The target is region 4 of Sigma-70, a bacterial transcription initiation factor. Its site is a long, mostly helical surface where hydrophobic side chains lie among charged ones.

Target sequence: MTEYAQIADARLRKLGEAEWEIKSCMQRIEELENVAQCCGSLNITDKVQNSVTGNKMEEAVVELLEEQERLRTVASNWVQLKRAIISELESINPTYRDVLTRRYILKQSTEETAKELNYSESHTKRLKRQALECLGREITNHDTR

The starting design, a 78-residue minibinder with two helices: MKRSEKLMKLAKEQHEKAIEEFKRYLSEIIEDMSKSSDPASKALVKEEIKLYALIGRREIKTFERLVKILQKIAEKEE

Folding the sequences together gives this model.
């Protein structure tokens, strides 16, 4: 892969990284909810456990508020990143845009993309490389403006 | 003001702002969908709706649980 194609590939993967971060935040929020719910139960069978669970409930509330705000921030950043990438994709050949959207945003395999566009897998791989090169040049030209 | 009351006020303010942003963003998505003629763009917007709907459901569920937990903490402060 050329240097331009590597730049485009990295930028498109940042979108997937942002989506993964959103899902990670949601999982941690669920974990914190479970801790707080467990500690709030009046059916705790151990007196020493009651004292420890009270402290954990307060800690979980604070962490939950913090993680909830982090989720809001990561989601907002994801939206803005996606809009930036869409704008860059709109500047290139429609066929290239379609292939990159399917491969990176919709996460289709090369086989799935080829089937839906009625291309061979070999042609689809070539189009992806060409599309990445084209997008990488567009990204680089924009950064020098 | 008691600690639980301060945290409840914070949670409500943050939740209201999040819901207003959620409504604003959904309006933008709907407008983008109505203007899209490109199949790739339509598929992209559909995936955005799916993920953002999950985020919105998480926001509502977590807020409801926070309110219940903070009410229990307030009872203990009395």
């Amino acid at each position: 892969m050329t240097e331009y194609a590597q730049i485009a590939d990295a930028r498109l993967r940042k979108l997937g990284e942002a989506e993964w971060e959103i899902k990670s935040c949601m999982q941690r929020i669920e974990e914190l909810e479970n801790v707080a719910q467990c500690c709030g139960s009046l059916n705790i069978t151990d007196k020493v456990q009651n004292s420890v669970t009270g402290n954990k409930m307060e800690e979980a509330v604070v962490e939950l508020l913090e993680e909830q705000e982090r989720l809001r921030t990561v989601a907002s950043n994801w939206v803005q990143l996606k809009r930036a990438i869409i704008s860059e994709l709109e500047s290139i050949n429609p066929t290239y845009r379609d292939v990159l959207t399917r491969r990176y945003i919709l996460k289709q395999s090369t086989e799935e993309t080829a089937k839906e566009l009625n291309y061979s897998e070999s042609h689809t791989k070539r189009l992806k490389r060409q599309a990445l090169e084209c997008l990488g040049r567009e990204i680089t030209n924009h950064d020098t403006r | 003001m008691k600690r639980s009351e301060k945290l409840m006020k914070l949670a409500k303010e943050q939740h209201e702002k999040a819901i207003e942003e959620f409504k604003r963003y959904l309006s933008e998505i709907i407008e983008d969908m109505s203007k899209s003629s490109d199949p790739a763009s339509k598929a992209l917007v559909k995936e955005e709706i799916k993920l953002y709907a999950l985020i919105g459901r998480r926001e509502i569920k977590t807020f409801e649980r926070l309110v219940k937990i903070l009410q229990k903490i307030a009872e203990k402060e009395e």

All structures and binding effects here are computed estimates that only experiments could confirm. Each round makes substitutions in the template, the best design so far, and they carry forward only if the design improves.

Would T62N make the binder better? Probably not; predicted binding is worse. On the binder's second helix, threonine rests against target I29, L64 and Q68 and hydrogen-bonds to E33. Asparagine only grazes this patch and loses the bond, suggesting that the spot suits threonine's pairing of a methyl and a hydroxyl.

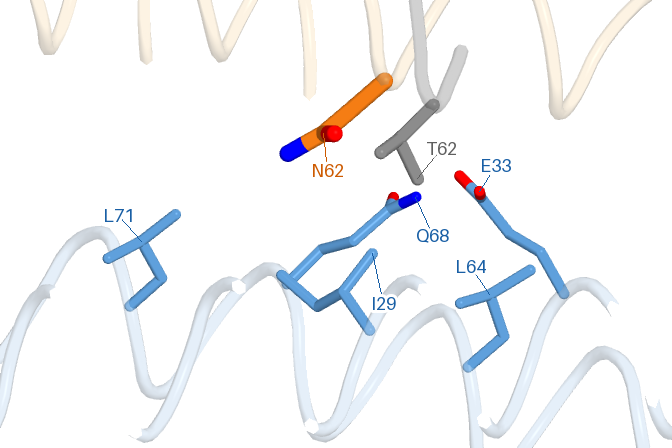
T62N near target I29, E33, L64 and Q68, with the old side chain gray, the new orange and target residues blue. Here and below, any dashes link polar atoms that lie close in one sampled model; a bond that most other predictions lack is treated as absent in the text.

Can you tell me whether H15N, E48Y and L66Q together affect binding? They seem to: predicted binding weakens. Binder Y48 adds target V79 to its contacts with W78 and K82, while N15 loses a faint touch on target R72. Binder Q66 hydrogen-bonds to target Q68 but gives up V61 and L65. That lost hydrophobic cover is a plausible cost, though no substitution is isolated.

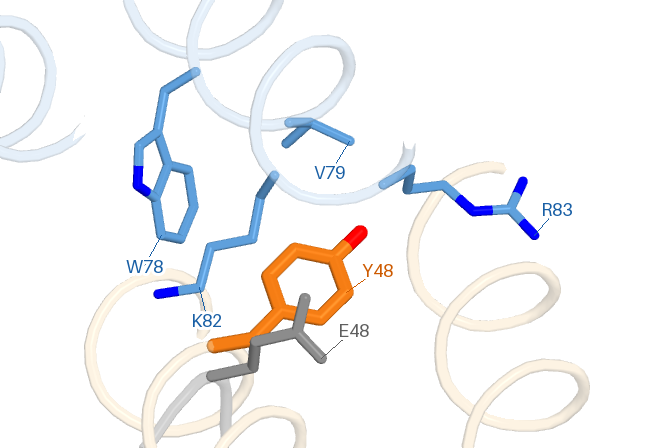
E48Y beside target W78, V79 and K82.

What's the verdict on K76R? Neutral, with predicted binding unchanged. Near the binder's end, lysine brushes target M57. Arginine also reaches target I44, N50, T53 and G54, but apparently too lightly to matter.

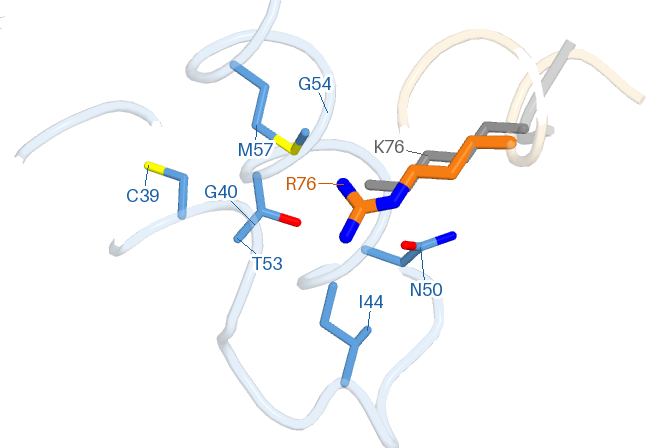
K76R near target I44, N50, T53, G54 and M57.

Would Y25L, I55Y and L66E improve the binder? Probably not; it looks worse in the prediction. Binder L25 keeps target V79, while Y55 leaves target I22 for L71 and R72. Binder E66 holds target L64 but loses V61 and L65. A polar residue again replaces leucine at a hydrophobic patch, though the bulky tyrosine may share the blame.

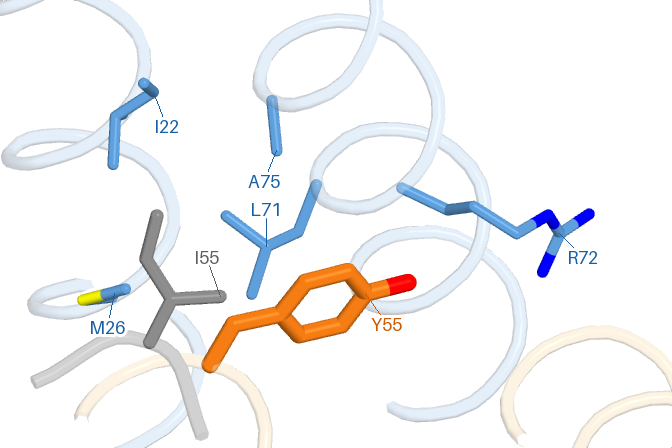
I55Y among target I22, L71, R72 and A75.

Does R58H affect how the binder holds the target? In the prediction, it doesn't appear to. Histidine keeps arginine's contacts with target M26 and I29 but loses the salt bridge to E33, so that bridge seems dispensable.

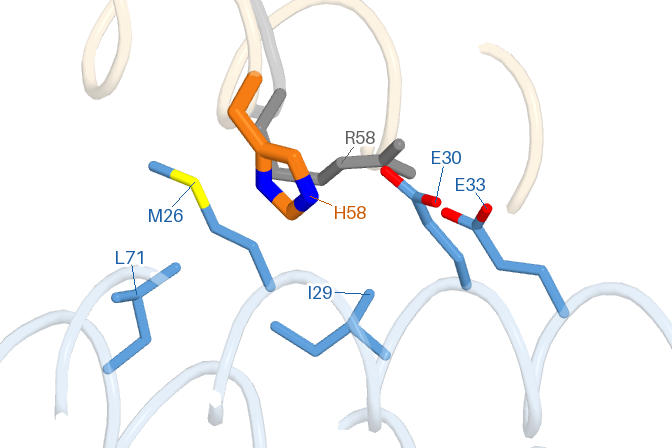
R58H beside target M26, I29 and E33.

What's the verdict on A40V, E48D and E59S? Neutral: modelled binding is about the same. Binder V40 trades target D98 for R102, and D48 leaves target W78 but forms a salt bridge with K82. Binder S59 loses a hydrogen bond to target Q68 and a salt bridge to R72. New contacts along the binder's first helix may offset these losses.

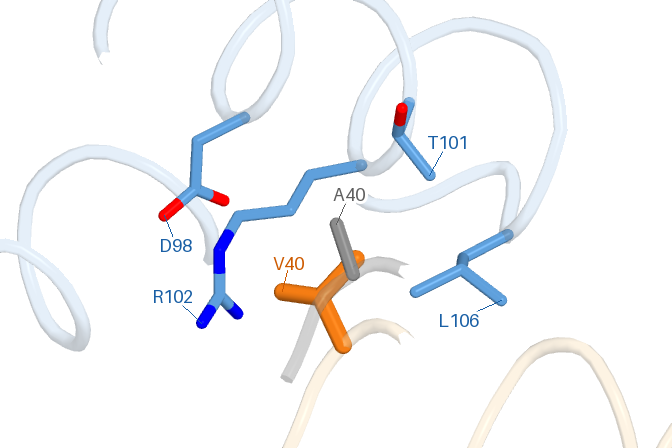
A40V near target D98, T101 and R102.

Would R3M, E21L and A40S make a better binder? Probably not; computed binding looks unchanged. Binder M3 replaces a salt bridge to target E58 with simple contact, L21 settles against target R72, and S40 shifts from target D98 to R97. These exchanges may be minor or may cancel.

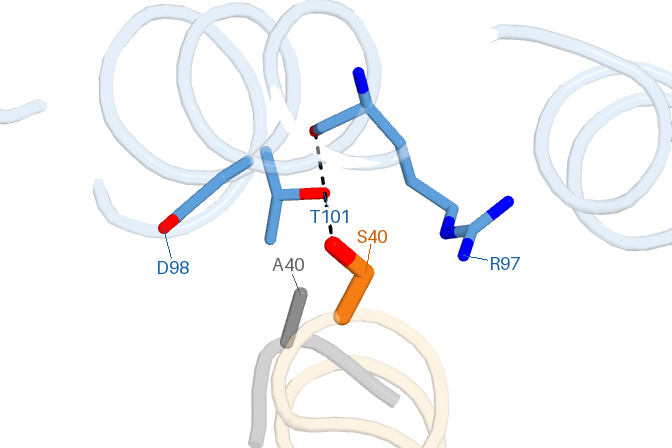
A40S near target R97, D98 and T101.

Can you tell whether L51A, R58E and I73V affect binding? They aren't predicted to. Binder A51 keeps target W78 but loses E19 and I22, and E58 puts a negative charge near target E33. Binder V73 adds target G40, and binder R3 gains hydrogen bonds to target G54 and N55, perhaps compensating.

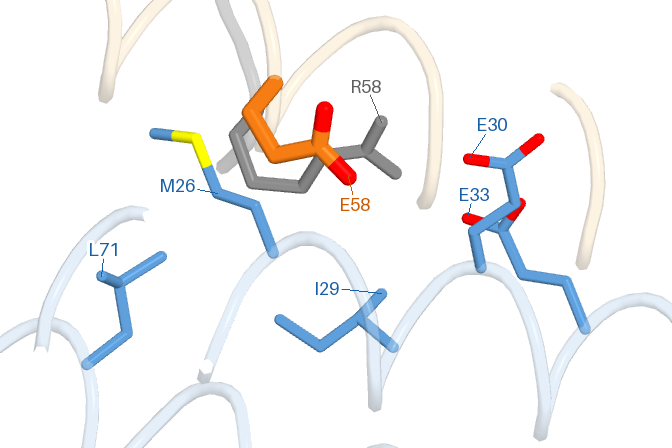
R58E beside target M26, I29 and E33.

What's the verdict on K61F? Neutral, with no expected change in binding. Lysine only skims target E33, whereas phenylalanine lies against it. An acidic neighbour probably offers the ring little hydrophobic reward.

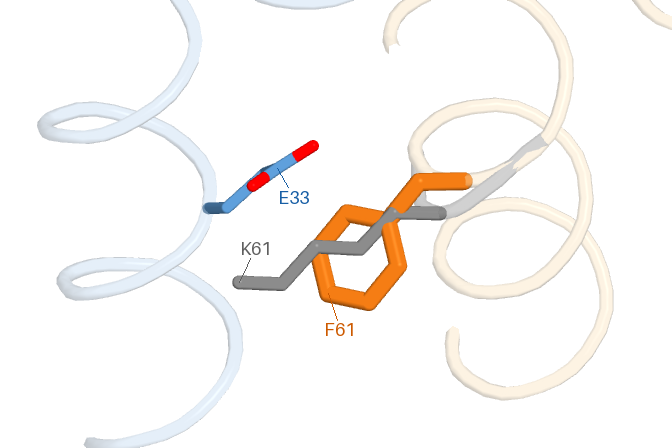
K61F beside target E33.

Would L44V make the binder better? Probably, yes: predicted binding improves, and this becomes the template. Early in the second helix, leucine contacts target K82, I86 and I105. Valine keeps target I105 and takes up T101 and L106 instead, while binder I55 gains target W78. The shorter, branched side chain may let the helix sit more snugly.

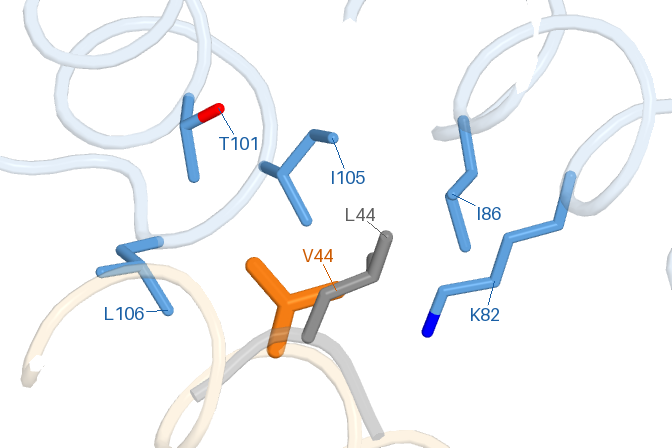
L44V among target K82, I86, T101, I105 and L106.

Do R3Y, L54F and I55V affect binding? They seem to: modelled binding weakens. Binder Y3 loses the salt bridge to target E58, F54 makes fuller contact with target M26, and V55 exchanges target I22, A75 and W78 for L71. Since an earlier round tolerates losing that bridge, suspicion falls on binder position 55, without proof.

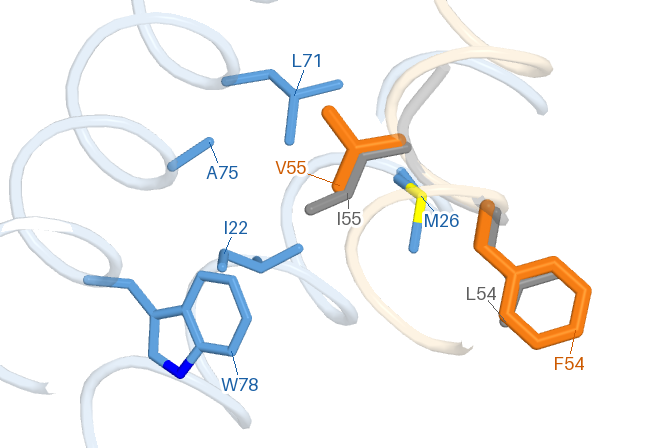
I55V and L54F near target I22, M26, L71, A75 and W78.

What's the verdict on S37T? Neutral; predicted binding stays level. In the binder's connecting loop, neither serine nor threonine makes lasting contact with the target.

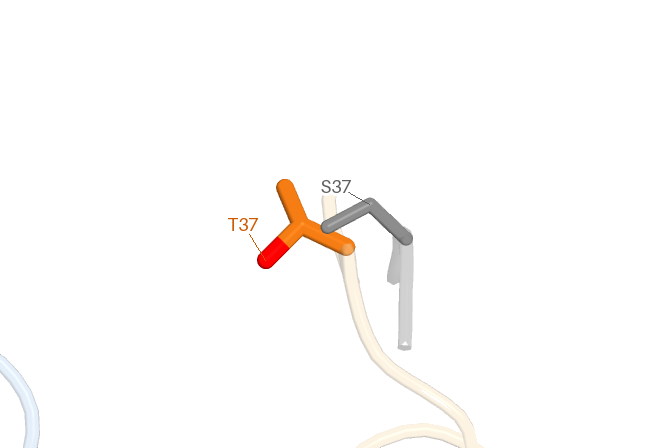
S37T, with no target residue close enough to draw.

Would E28D improve the binder? Probably not; modelled binding looks unchanged. On the first helix, the shorter aspartate still touches target R83 but loses glutamate's salt bridge to it, which apparently contributes little.

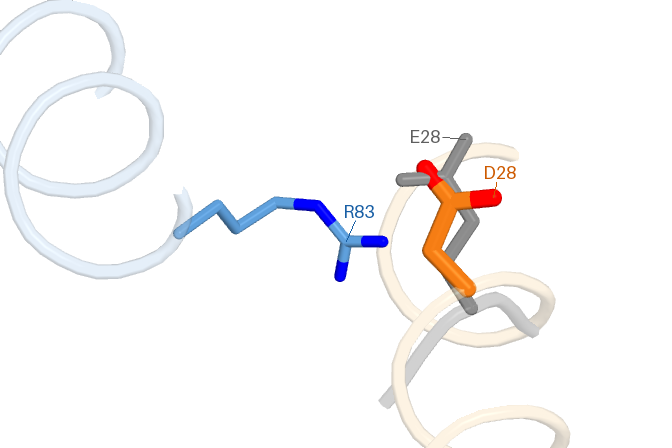
E28D beside target R83.

Can you tell me whether L70F affects binding? It seems to: computed binding weakens. Both side chains meet target V61, but binder Q14 loses its hydrogen bond to target R72 and gains contact with L65, and binder I55 loses target A75. The larger ring may shift how the helices sit.

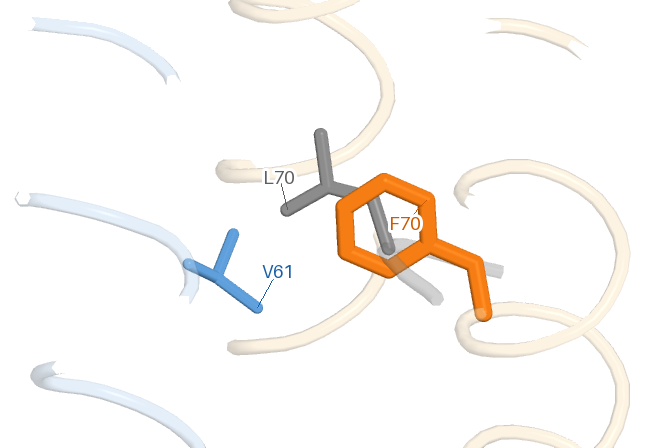
L70F beside target V61.

What's the verdict on Y25I? Neutral, with similar predicted binding. On the first helix, tyrosine touches target V79 and R83. Isoleucine keeps only V79, and that hydrophobic contact seems sufficient.

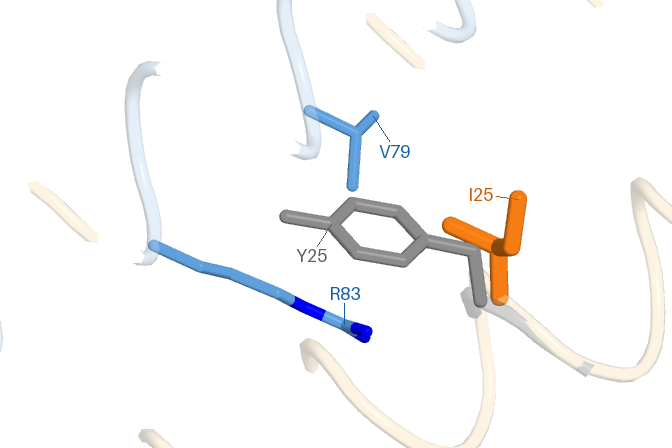
Y25I near target V79 and R83.

Would Y25V make the binder better? Probably not; the prediction looks unchanged. Valine likewise keeps target V79 and loses R83, further evidence that this position needs no aromatic ring.

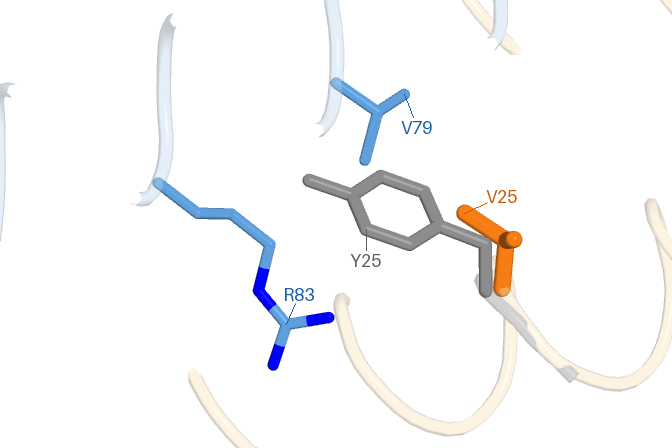
Y25V near target V79 and R83.

Do H15A, P39K and R65V affect binding? They seem to: predicted binding improves, and all three enter the template. Binder A15 loses a faint contact with target R72, K39 brushes target R102, and V65 keeps target E33 while adding Q37. On the first helix, binder L7 gains target V61, and binder L10 and Q14 gain target L65. Alanine and lysine generally suit helices and may help them settle, but the credit belongs to the trio.

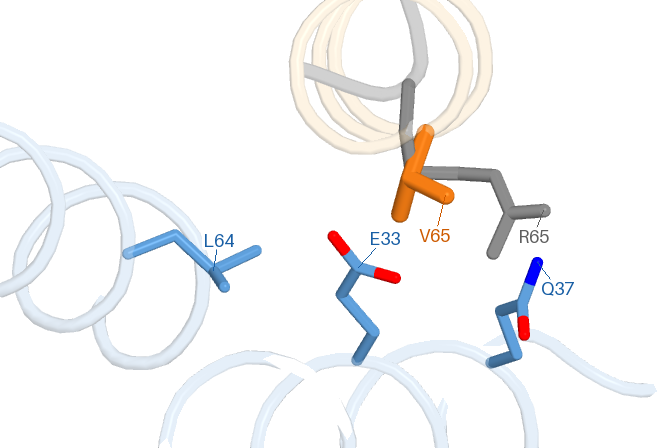
R65V near target E33, Q37 and L64.

The best design overall carries H15A, P39K, L44V and R65V. It is predicted to bind far better than the start, and its interface is modelled with confidence.

Final sequence: MKRSEKLMKLAKEQAEKAIEEFKRYLSEIIEDMSKSSDKASKAVVKEEIKLYALIGRREIKTFEVLVKILQKIAEKEE

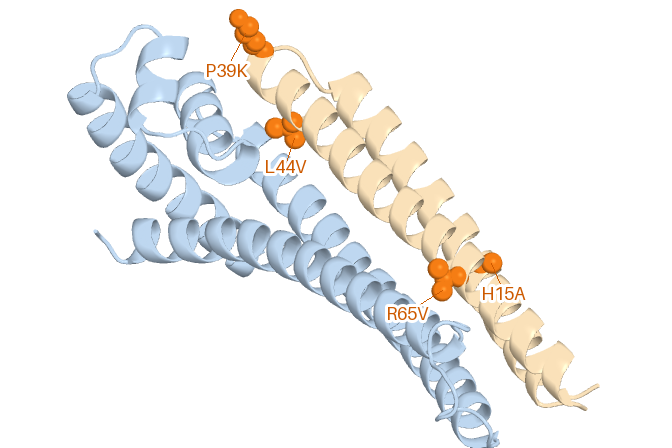
The final complex, with the target pale blue, the binder pale orange and side chains that differ from the start as orange spheres.

So what does this target want? The predictions favor a second helix lined with modestly sized, mostly hydrophobic side chains. Binder V44 meets target I105 and L106, binder I55 meets target I22, and binder L66 and L70 cover the patch around target V61. Between them, binder T62 combines close packing with a hydrogen bond to target E33. The first helix adds support through L7 and L10, with a hydrophobic residue at position 25 against target V79. Binder A15, K39 and V65 are favored as a set.

Individual salt bridges from binder positions 28 and 58 appear to matter less than fit. The predictions argue against asparagine at binder position 62 and phenylalanine at 70. More tentatively, because these changes come in groups, they also argue against polar residues at 66 and against tyrosine or valine at 55.